Designing a Minibinder Against NADH-Quinone Oxidoreductase Subunit C

The target is NADH-quinone oxidoreductase subunit C from Aquificota, and the binder is a 91-residue minibinder. The site poses a mixed chemical problem. Exposed strands offer small nonpolar side chains, yet arginines and lysines lie among them, while a neighboring helix presents a broad tryptophan close to an acidic residue. A binder must therefore bury greasy surface and answer charges of both signs within one footprint. All structures and binding outcomes described here were computed by a prediction model, not measured.

Target sequence: MVAMADWLDEVKSRLGEAVLDEVEFRGENTLVLDRGSLPHSLEVLKEEFGFNSLVDLCGLDTGEDQDPRFYVVYHLRNLDTKAQLRVKVGLNEGEKVPSACEVWAGANWMEREAYDMFGIEFEGHPDLTRLYLADDFPGHPLRKDYPTEGYDFEE
Starting binder sequence: MFELNLLEEEDKKILQIIYYDKNGEPYATELTVDRLDEMSLDPRRFAFNLGKMKRLFREAAKDDGLEEEVDEYMEKAYNIMKEEREKFRKQ

Here is the predicted structure of the unmutated complex.
């Protein structure tokens, strides 16, 4: 007998057209959300559905020939019910993702990490600077087109 | 205020680390502690991930003056992960 997650159906209904796709894998639910309405969607998830914890925020490069090439992946937890939800937002080179800092203060550092490693820009972030790599480090090392030998320090 | 919780989920065990600031805002992260391939339990990868989380928690705790408590709780988290790694390798 497989239990259905009633809260997930309510989330999808509430977010409506902002939900572009849904995937379930190994009991984990992922919603692909529209980038343009993201601030509202994330606020609804926190305030109306109790996802008060942003457990992780990370970048993903699916490849130079993919559309969308990049994703930002949000791992959400309702600390009261223990419910877990993954959110993905797609983007391509030159596009920006609205910052989640107004929804979860913890997004600040995590968005800096994604920027540092992938070059993903977060619109509205209060201080989007590199977190791990030096300001003059060339490029973004987790991109698929970054040279594999190329932690090439002679450049 | 820090919490360390070991959560059992369907196919994995998770160490949940939560810091509540003075306003009650939670800063949480979750680290898988078993059901990972052996590379996920590599001590060097583990130390890197914990160091990353320590930096994030220290920034969150900075205004509250609790950075030293972050260091203490990260040491506790490291010891839990070390114990879980040993249990996994004995299976």
């Amino acid at each position: 007998m497989v239990a259905m997650a009633d809260w997930l159906d309510e989330v999808k209904s509430r977010l409506g057209e902002a939900v572009l796709d849904e995937v379930e894998f190994r009991g984990e639910n992922t919603l692909v959300l529209d980038r343009g309405s993201l601030p509202h969607s994330l606020e609804v998830l926190k305030e109306e559905f109790g996802f008060n914890s942003l457990v992780d925020l990370c970048g993903l490069d699916t490849g130079e020939d993919q559309d969308p090439r990049f994703y930002v992946v949000y791992h959400l937890r309702n600390l009261d019910t223990k419910a877990q939800l993954r959110v993905k937002v797609g983007l391509n080179e030159g596009e920006k993702v609205p910052s989640a800092c107004e929804v979860w203060a913890g997004a600040n550092w995590m968005e800096r990490e994604a920027y540092d490693m992938f070059g993903i820009e977060f619109e509205g972030h209060p201080d989007l600077t590199r977190l791990y790599l030096a300001d003059d480090f060339p490029g973004h090392p987790l991109r698929k087109d970054y040279p594999t030998e190329g932690y090439d320090f002679e450049e | 205020m820090f919490e360390l919780n070991l959560l059992e989920e369907e196919d994995k065990k998770i160490l949940q680390i939560i810091y509540y600031d003075k306003n009650g805002e939670p800063y949480a992260t979750e680290l898988t502690v078993d059901r990972l391939d052996e590379m996920s339990l590599d001590p060097r990868r583990f130390a890197f991930n914990l160091g990353k989380m320590k930096r994030l928690f220290r920034e969150a705790a900075k205004d509250d003056g609790l950075e030293e408590e972050v260091d203490e709780y990260m040491e506790k988290a490291y010891n839990i992960m070390k114990e879980e790694r040993e249990k996994f390798r004995k299976q």

In the starting model, the binder's strands faced the target's basic and nonpolar strand surface. Binder Glu30 packed against target Val55 and formed a salt bridge with target Arg77, and binder Glu9 also paired with Arg77. Binder Ile18 and Pro26 covered target Leu79, while binder Tyr27 lay against target Ala105 and Gly106. From the first binder helix, Lys52 paired with target Glu113, and Arg55, Leu56 and Glu59 gathered around target Trp109. Each design below was compared with the current lead, which at first was this starting binder.

The first design, A28F + E59I, was computed to be far less favorable, and the lead stayed unchanged. Ala28, on a binder strand, had only lightly touched target Ser53, Leu54 and Val55; Glu59, on the helix, had rested on target Trp109. The model could not place the changed binder reliably, so neither new side chain has trustworthy contacts. The bulk of phenylalanine may have been too much for a spot that held alanine, but the pair was not separated.

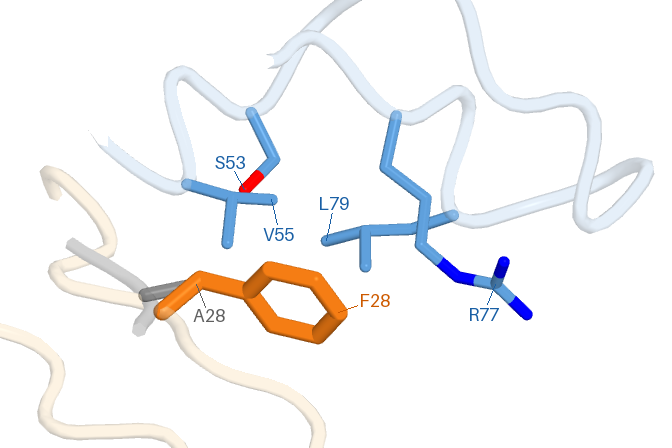
A28F, with the old side chain in gray, the new one in orange and target residues Ser53, Val55, Arg77 and Leu79 in blue. In every panel, a dashed line is a polar contact in that particular model; the description keeps to bonds found in a majority of the models.

N5D, tested alone, left computed binding about level, and it was not carried forward. Asn5, on the first binder strand, had made no lasting contact with the target. Asp5 formed a salt bridge with target Lys82, as its negative charge allows. That one added pairing, probably near the edge of the interface, was apparently not enough to shift the prediction.

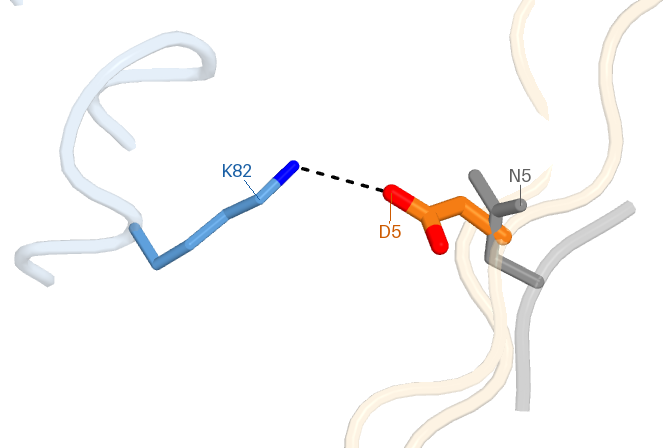
N5D beside target Lys82.

K52V + E59Y also came out roughly even with the lead, which was kept. Both positions are on the binder helix. Valine gave up the salt bridge from Lys52 to target Glu113 and only grazed Glu113 and Tyr132. Tyr59 kept the packing on target Trp109 and added contact with target Asn108, including a hydrogen bond. The aromatic gain may have offset the lost charge pair, though the two effects cannot be separated.

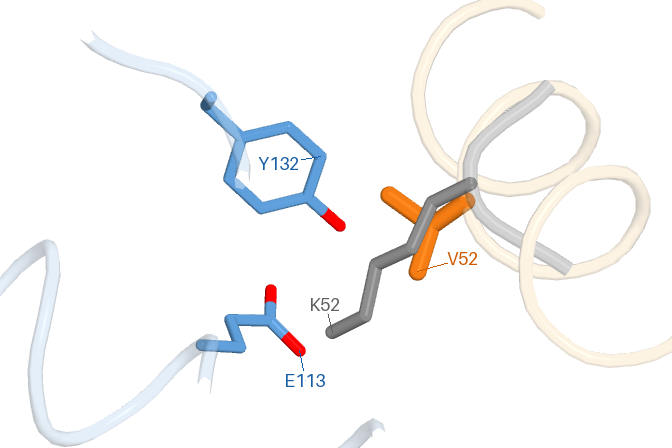
K52V near target Glu113 and Tyr132.

With N5D + F57L, computed binding went up, and both changes entered the current lead. Neither residue 5 nor helix residue 57 held a steady target contact before or after, and the salt bridge between binder Glu25 and target Lys46 disappeared. The contacts therefore do not explain the gain. N5D alone had made little difference, so the improvement depended on F57L or on the two together.

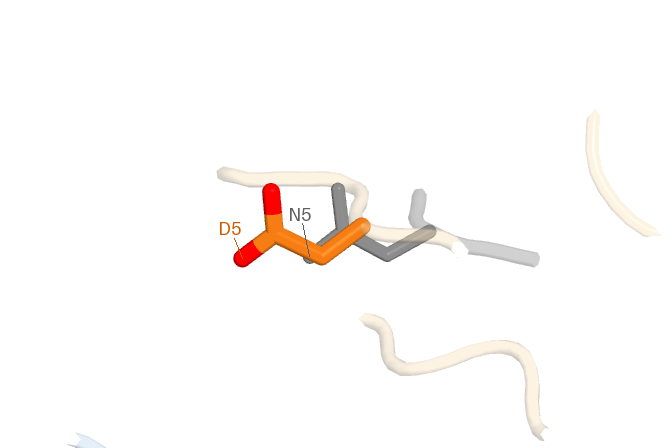
N5D in the design that also carried F57L, with no target residue close enough to be drawn.

D37L was computed to be unfavorable and was dropped. Residue 37 sits in a binder loop and touched nothing on the target in either form. Nearby, however, binder Asp34 lost its salt bridge with target Arg26, and Leu36 lost its packing on the same arginine; Leu7 also left target Lys82. A regained Glu9 pairing with target Arg77 did not make up for this. Replacing a charged loop residue with a greasy one may have disturbed its neighbors.

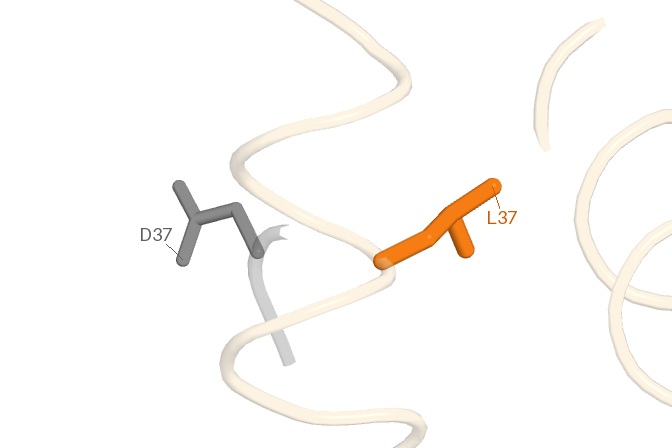
D37L, with the old binder laid onto the new pose and no target residue close enough to be drawn.

L7W + T29D brought a predicted loss, so the lead stood. Leu7, on the first strand, had packed on target Lys82; Trp7 covered both Lys82 and Arg77. Residue 29, on the third strand, brushed target Val55 both as threonine and as aspartate. Binder Glu9 even regained its salt bridge with Arg77. The listed contacts, if anything, improved, so they do not account for the result.

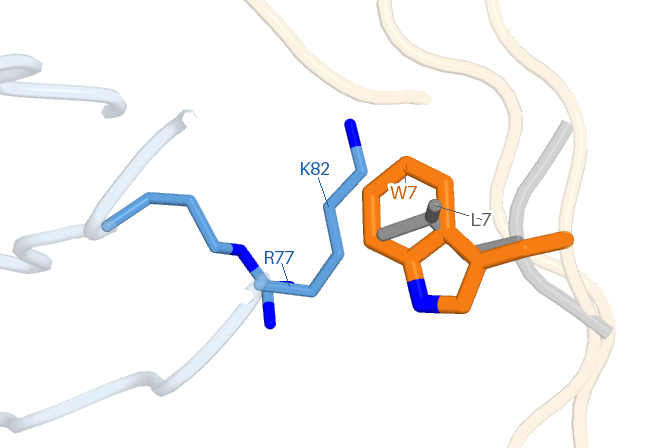
L7W against target Arg77 and Lys82.

For Y27F + E30K, computed binding went down sharply, and neither change was kept. In the lead, Tyr27 packed on target Ala105 and Gly106, while Glu30 lay against target Val55 and paired with Arg77. No dependable placement emerged for the changed binder. Lysine at position 30 would bring a positive charge towards a positive arginine, a likely source of trouble, although the loss of tyrosine's hydroxyl was tested at the same time.

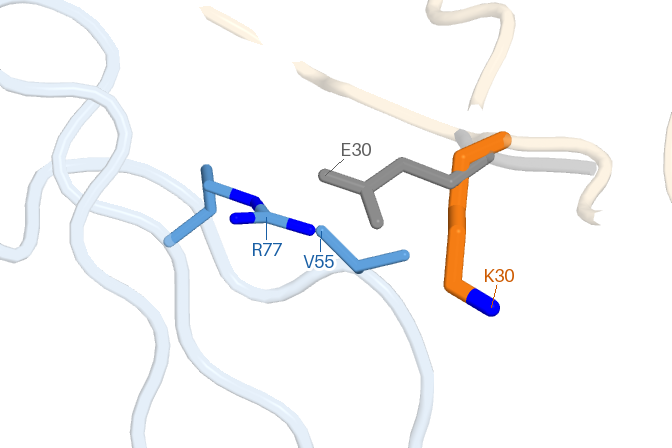
E30K, laid onto the earlier design's pose, near target Val55 and Arg77.

K52P, a single change, was predicted to bind less well than the lead and was set aside. In the lead, helix residue Lys52 paired with two acidic target residues, Asp56 and Glu113. Proline kept only a light touch on target Tyr132. It has no charge to offer those acids, which fits the loss, and it is also a poor fit for most positions within a helix.

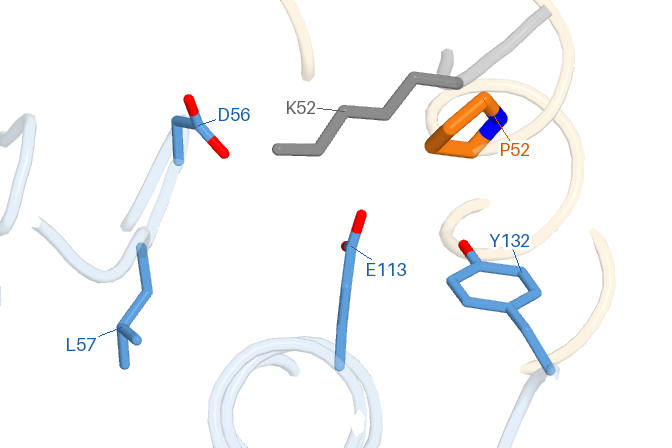
K52P near target Asp56, Leu57, Glu113 and Tyr132.

L7V + E30T was computed to be much worse, and the lead was retained. Leu7 had packed on target Lys82, and Glu30 had combined contact with Val55 and a salt bridge to Arg77. The new pose was too uncertain for its contacts to be read. Threonine carries no charge to pair with Arg77, a plausible reason for the drop, but the smaller residue at position 7 may have contributed.

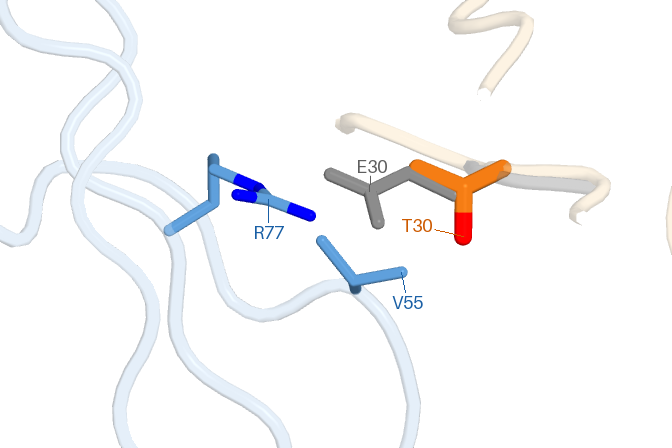
E30T, laid onto the earlier design's pose, near target Val55 and Arg77.

E30L tested that strand position by itself, and the predicted loss was again large; the lead did not change. Leucine is nonpolar and might have suited target Val55, but it cannot answer the charge of target Arg77. The model gave no reliable placement, so its actual contacts are unknown. The inference is that greasy character alone does not replace glutamate here.

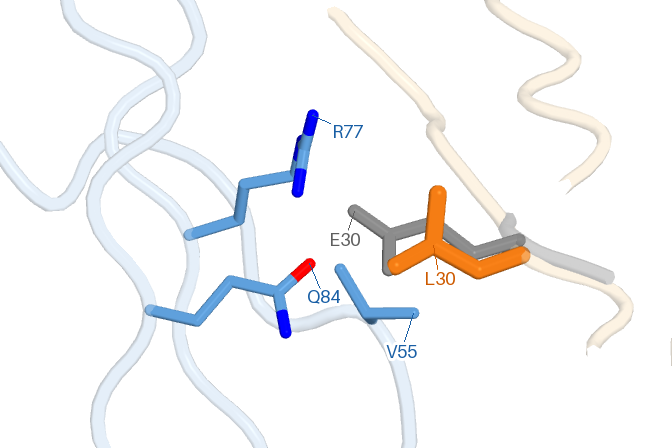
E30L near target Val55, Arg77 and Gln84.

E3K + K52R was computed to be favorable, and both changes joined the lead. Residue 3, on the first strand, made no steady target contact in either form. On the helix, Arg52 preserved lysine's salt bridges with target Asp56 and Glu113, then added packing on Glu113 and a hydrogen bond to the backbone of target Leu57. Arginine's larger, multiply hydrogen-bonding head group suits this acidic pocket, though E3K may have shared in the gain.

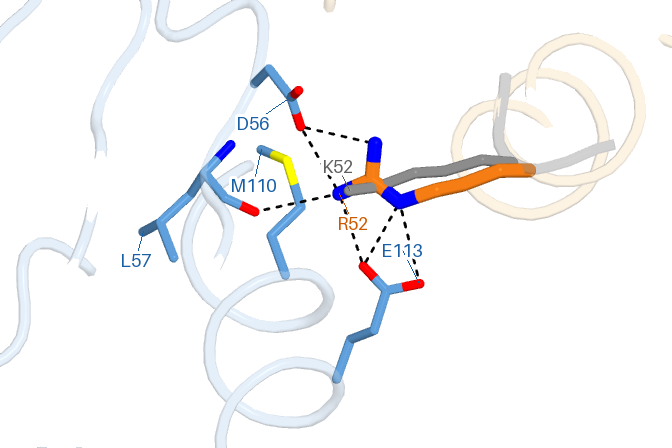
K52R, with the old binder laid onto the new pose, near target Asp56, Leu57, Met110 and Glu113.

E30Q + R44Y suffered a large predicted loss, and the lead was kept as it was. Gln30 still packed on target Val55, but the salt bridge with Arg77 was gone. Helix residue 44 lacked a steady target contact as either arginine or tyrosine. Elsewhere, binder Leu7 and Gln16 lost their contacts with target Lys82, while Ala28 gained packing on Val55. Glutamine resembles glutamate in size but lacks its charge, which probably mattered, with R44Y a possible contributor.

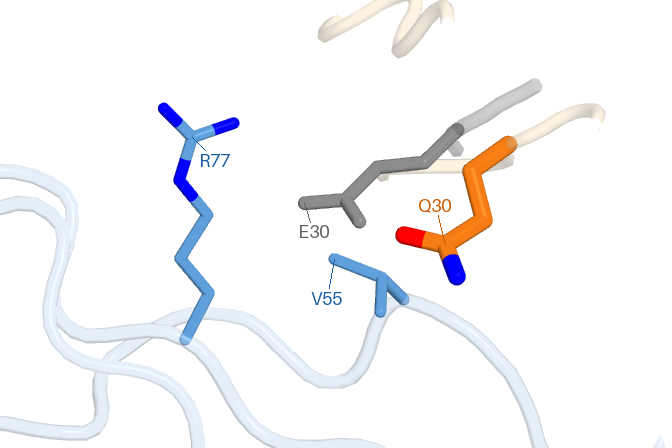
E30Q near target Val55 and Arg77.

I18V gave a predicted gain on its own and became part of the lead. Residue 18, on the second strand, packed on target Leu79 as isoleucine and continued to do so as valine. Binder Arg52 gained packing on target Trp109, while Asp5 and Gln16 lost their contacts with target Lys82. The slightly smaller nonpolar side chain may simply have fitted better against leucine.

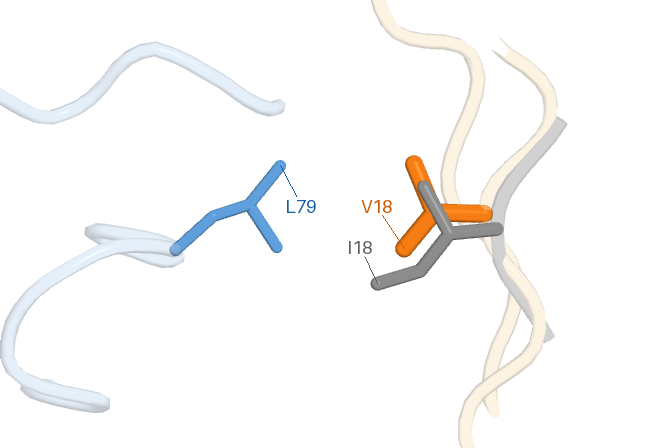
I18V against target Leu79.

L7I + A60Y left computed binding essentially where it was, and the lead was not replaced. Ile7 made a weaker contact with target Lys82 than Leu7 had. On the helix, Ala60 had touched nothing, whereas Tyr60 packed on target Gly106. The new aromatic contact may have balanced the weakened one, but the pair does not show how much either contributed.

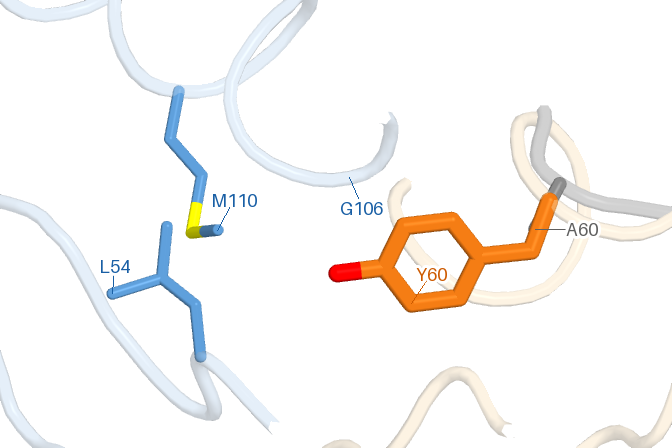
A60Y near target Leu54, Gly106 and Met110.

L7I + M53A was computed to be unfavorable, and neither change was taken up. This time Ile7 kept its packing on target Lys82, and binder Asp5 and Gln16 regained contacts with that lysine. Helix residue 53 had no steady target contact as methionine or alanine. Nothing in the interface explains the decline.

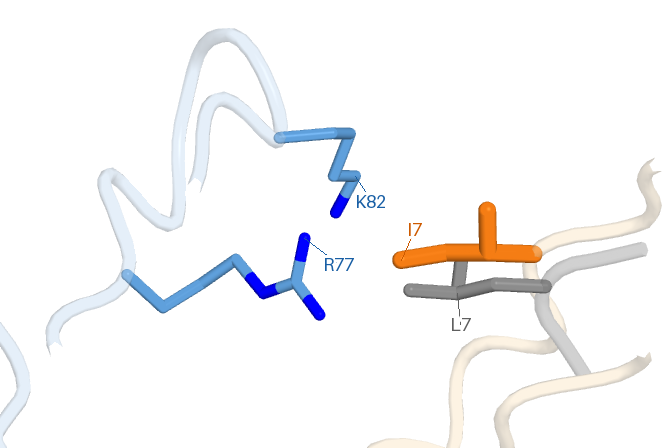
L7I near target Arg77 and Lys82.

G51E made no clear difference to computed binding, and glycine stayed in the lead. Residue 51 lies on the helix beside Arg52, but neither glycine nor glutamate reached the target steadily. An added charge with no partner across the interface offers little obvious benefit, consistent with the flat result.

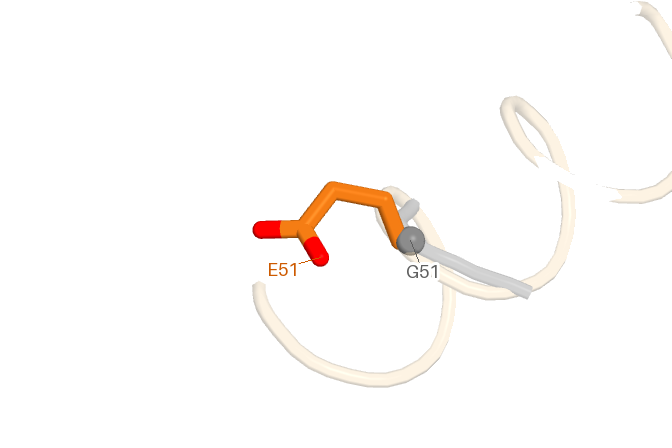
G51E, with no target residue close enough to be drawn.

E25D + E59Q was predicted to bind less well, and the lead held. Glu25, on the third strand, had lightly touched target Lys46, Trp104 and Ala105; the shorter Asp25 lost steady contact. Gln59 still packed on target Trp109, but binder Arg52 no longer did. Aspartate's shorter reach may have contributed, though the paired change leaves that open.

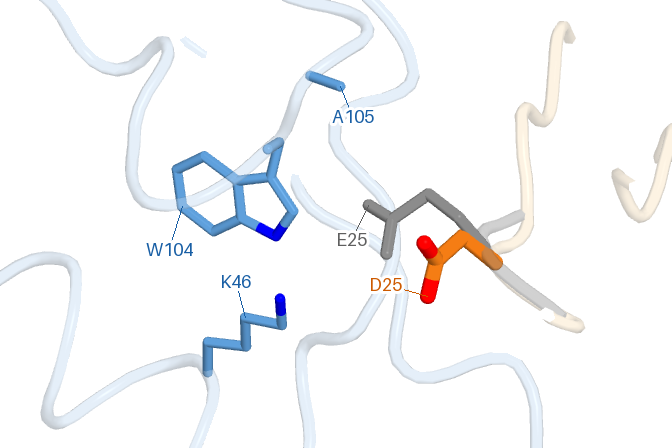
E25D near target Lys46, Trp104 and Ala105.

The best design overall was therefore the lead carrying E3K, N5D, I18V, K52R and F57L, computed to be far more favorable than the starting binder.

Final binder sequence: MFKLDLLEEEDKKILQIVYYDKNGEPYATELTVDRLDEMSLDPRRFAFNLGRMKRLLREAAKDDGLEEEVDEYMEKAYNIMKEEREKFRKQ

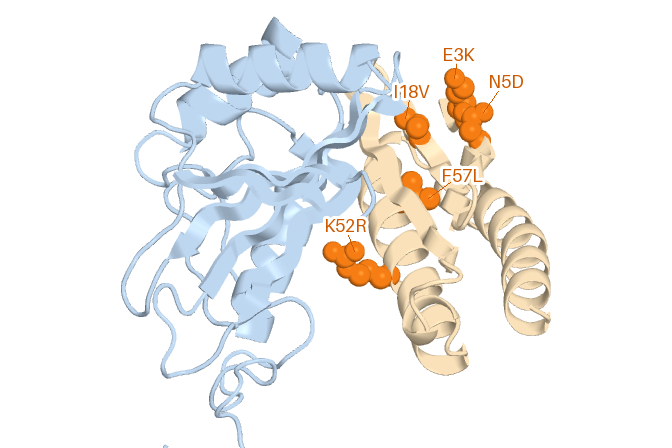
The whole final complex, with the target in pale blue, the binder in pale orange and the side chains that differ from the start as orange spheres.

For this target, the predictions favor a binder that matches charge and nonpolar surface together. Position 30 is the clearest case: glutamate contacts Val55 and pairs with Arg77, and lysine, threonine, leucine and glutamine all came with large predicted losses, although only leucine was tested alone. Position 52 favors a long, positive side chain facing Asp56 and Glu113. Arginine appeared in a better design and proline alone was worse, but valine beside E59Y broke even, so the charge is helpful rather than proven essential. Position 18 wants a compact nonpolar residue against Leu79, with valine predicted to be better than isoleucine. Around Trp109, the final model uses Arg52, Arg55, Leu56 and Glu59; tyrosine at 59 was tolerated in one pairing, while isoleucine and glutamine appeared in poorer pairs. Leucine at position 7, against Lys82, was never improved upon, though every test there included a second change. Asp37 is best left alone, even without touching the target. New contacts did not guarantee a predicted gain, and some gains arose where no contact explained them.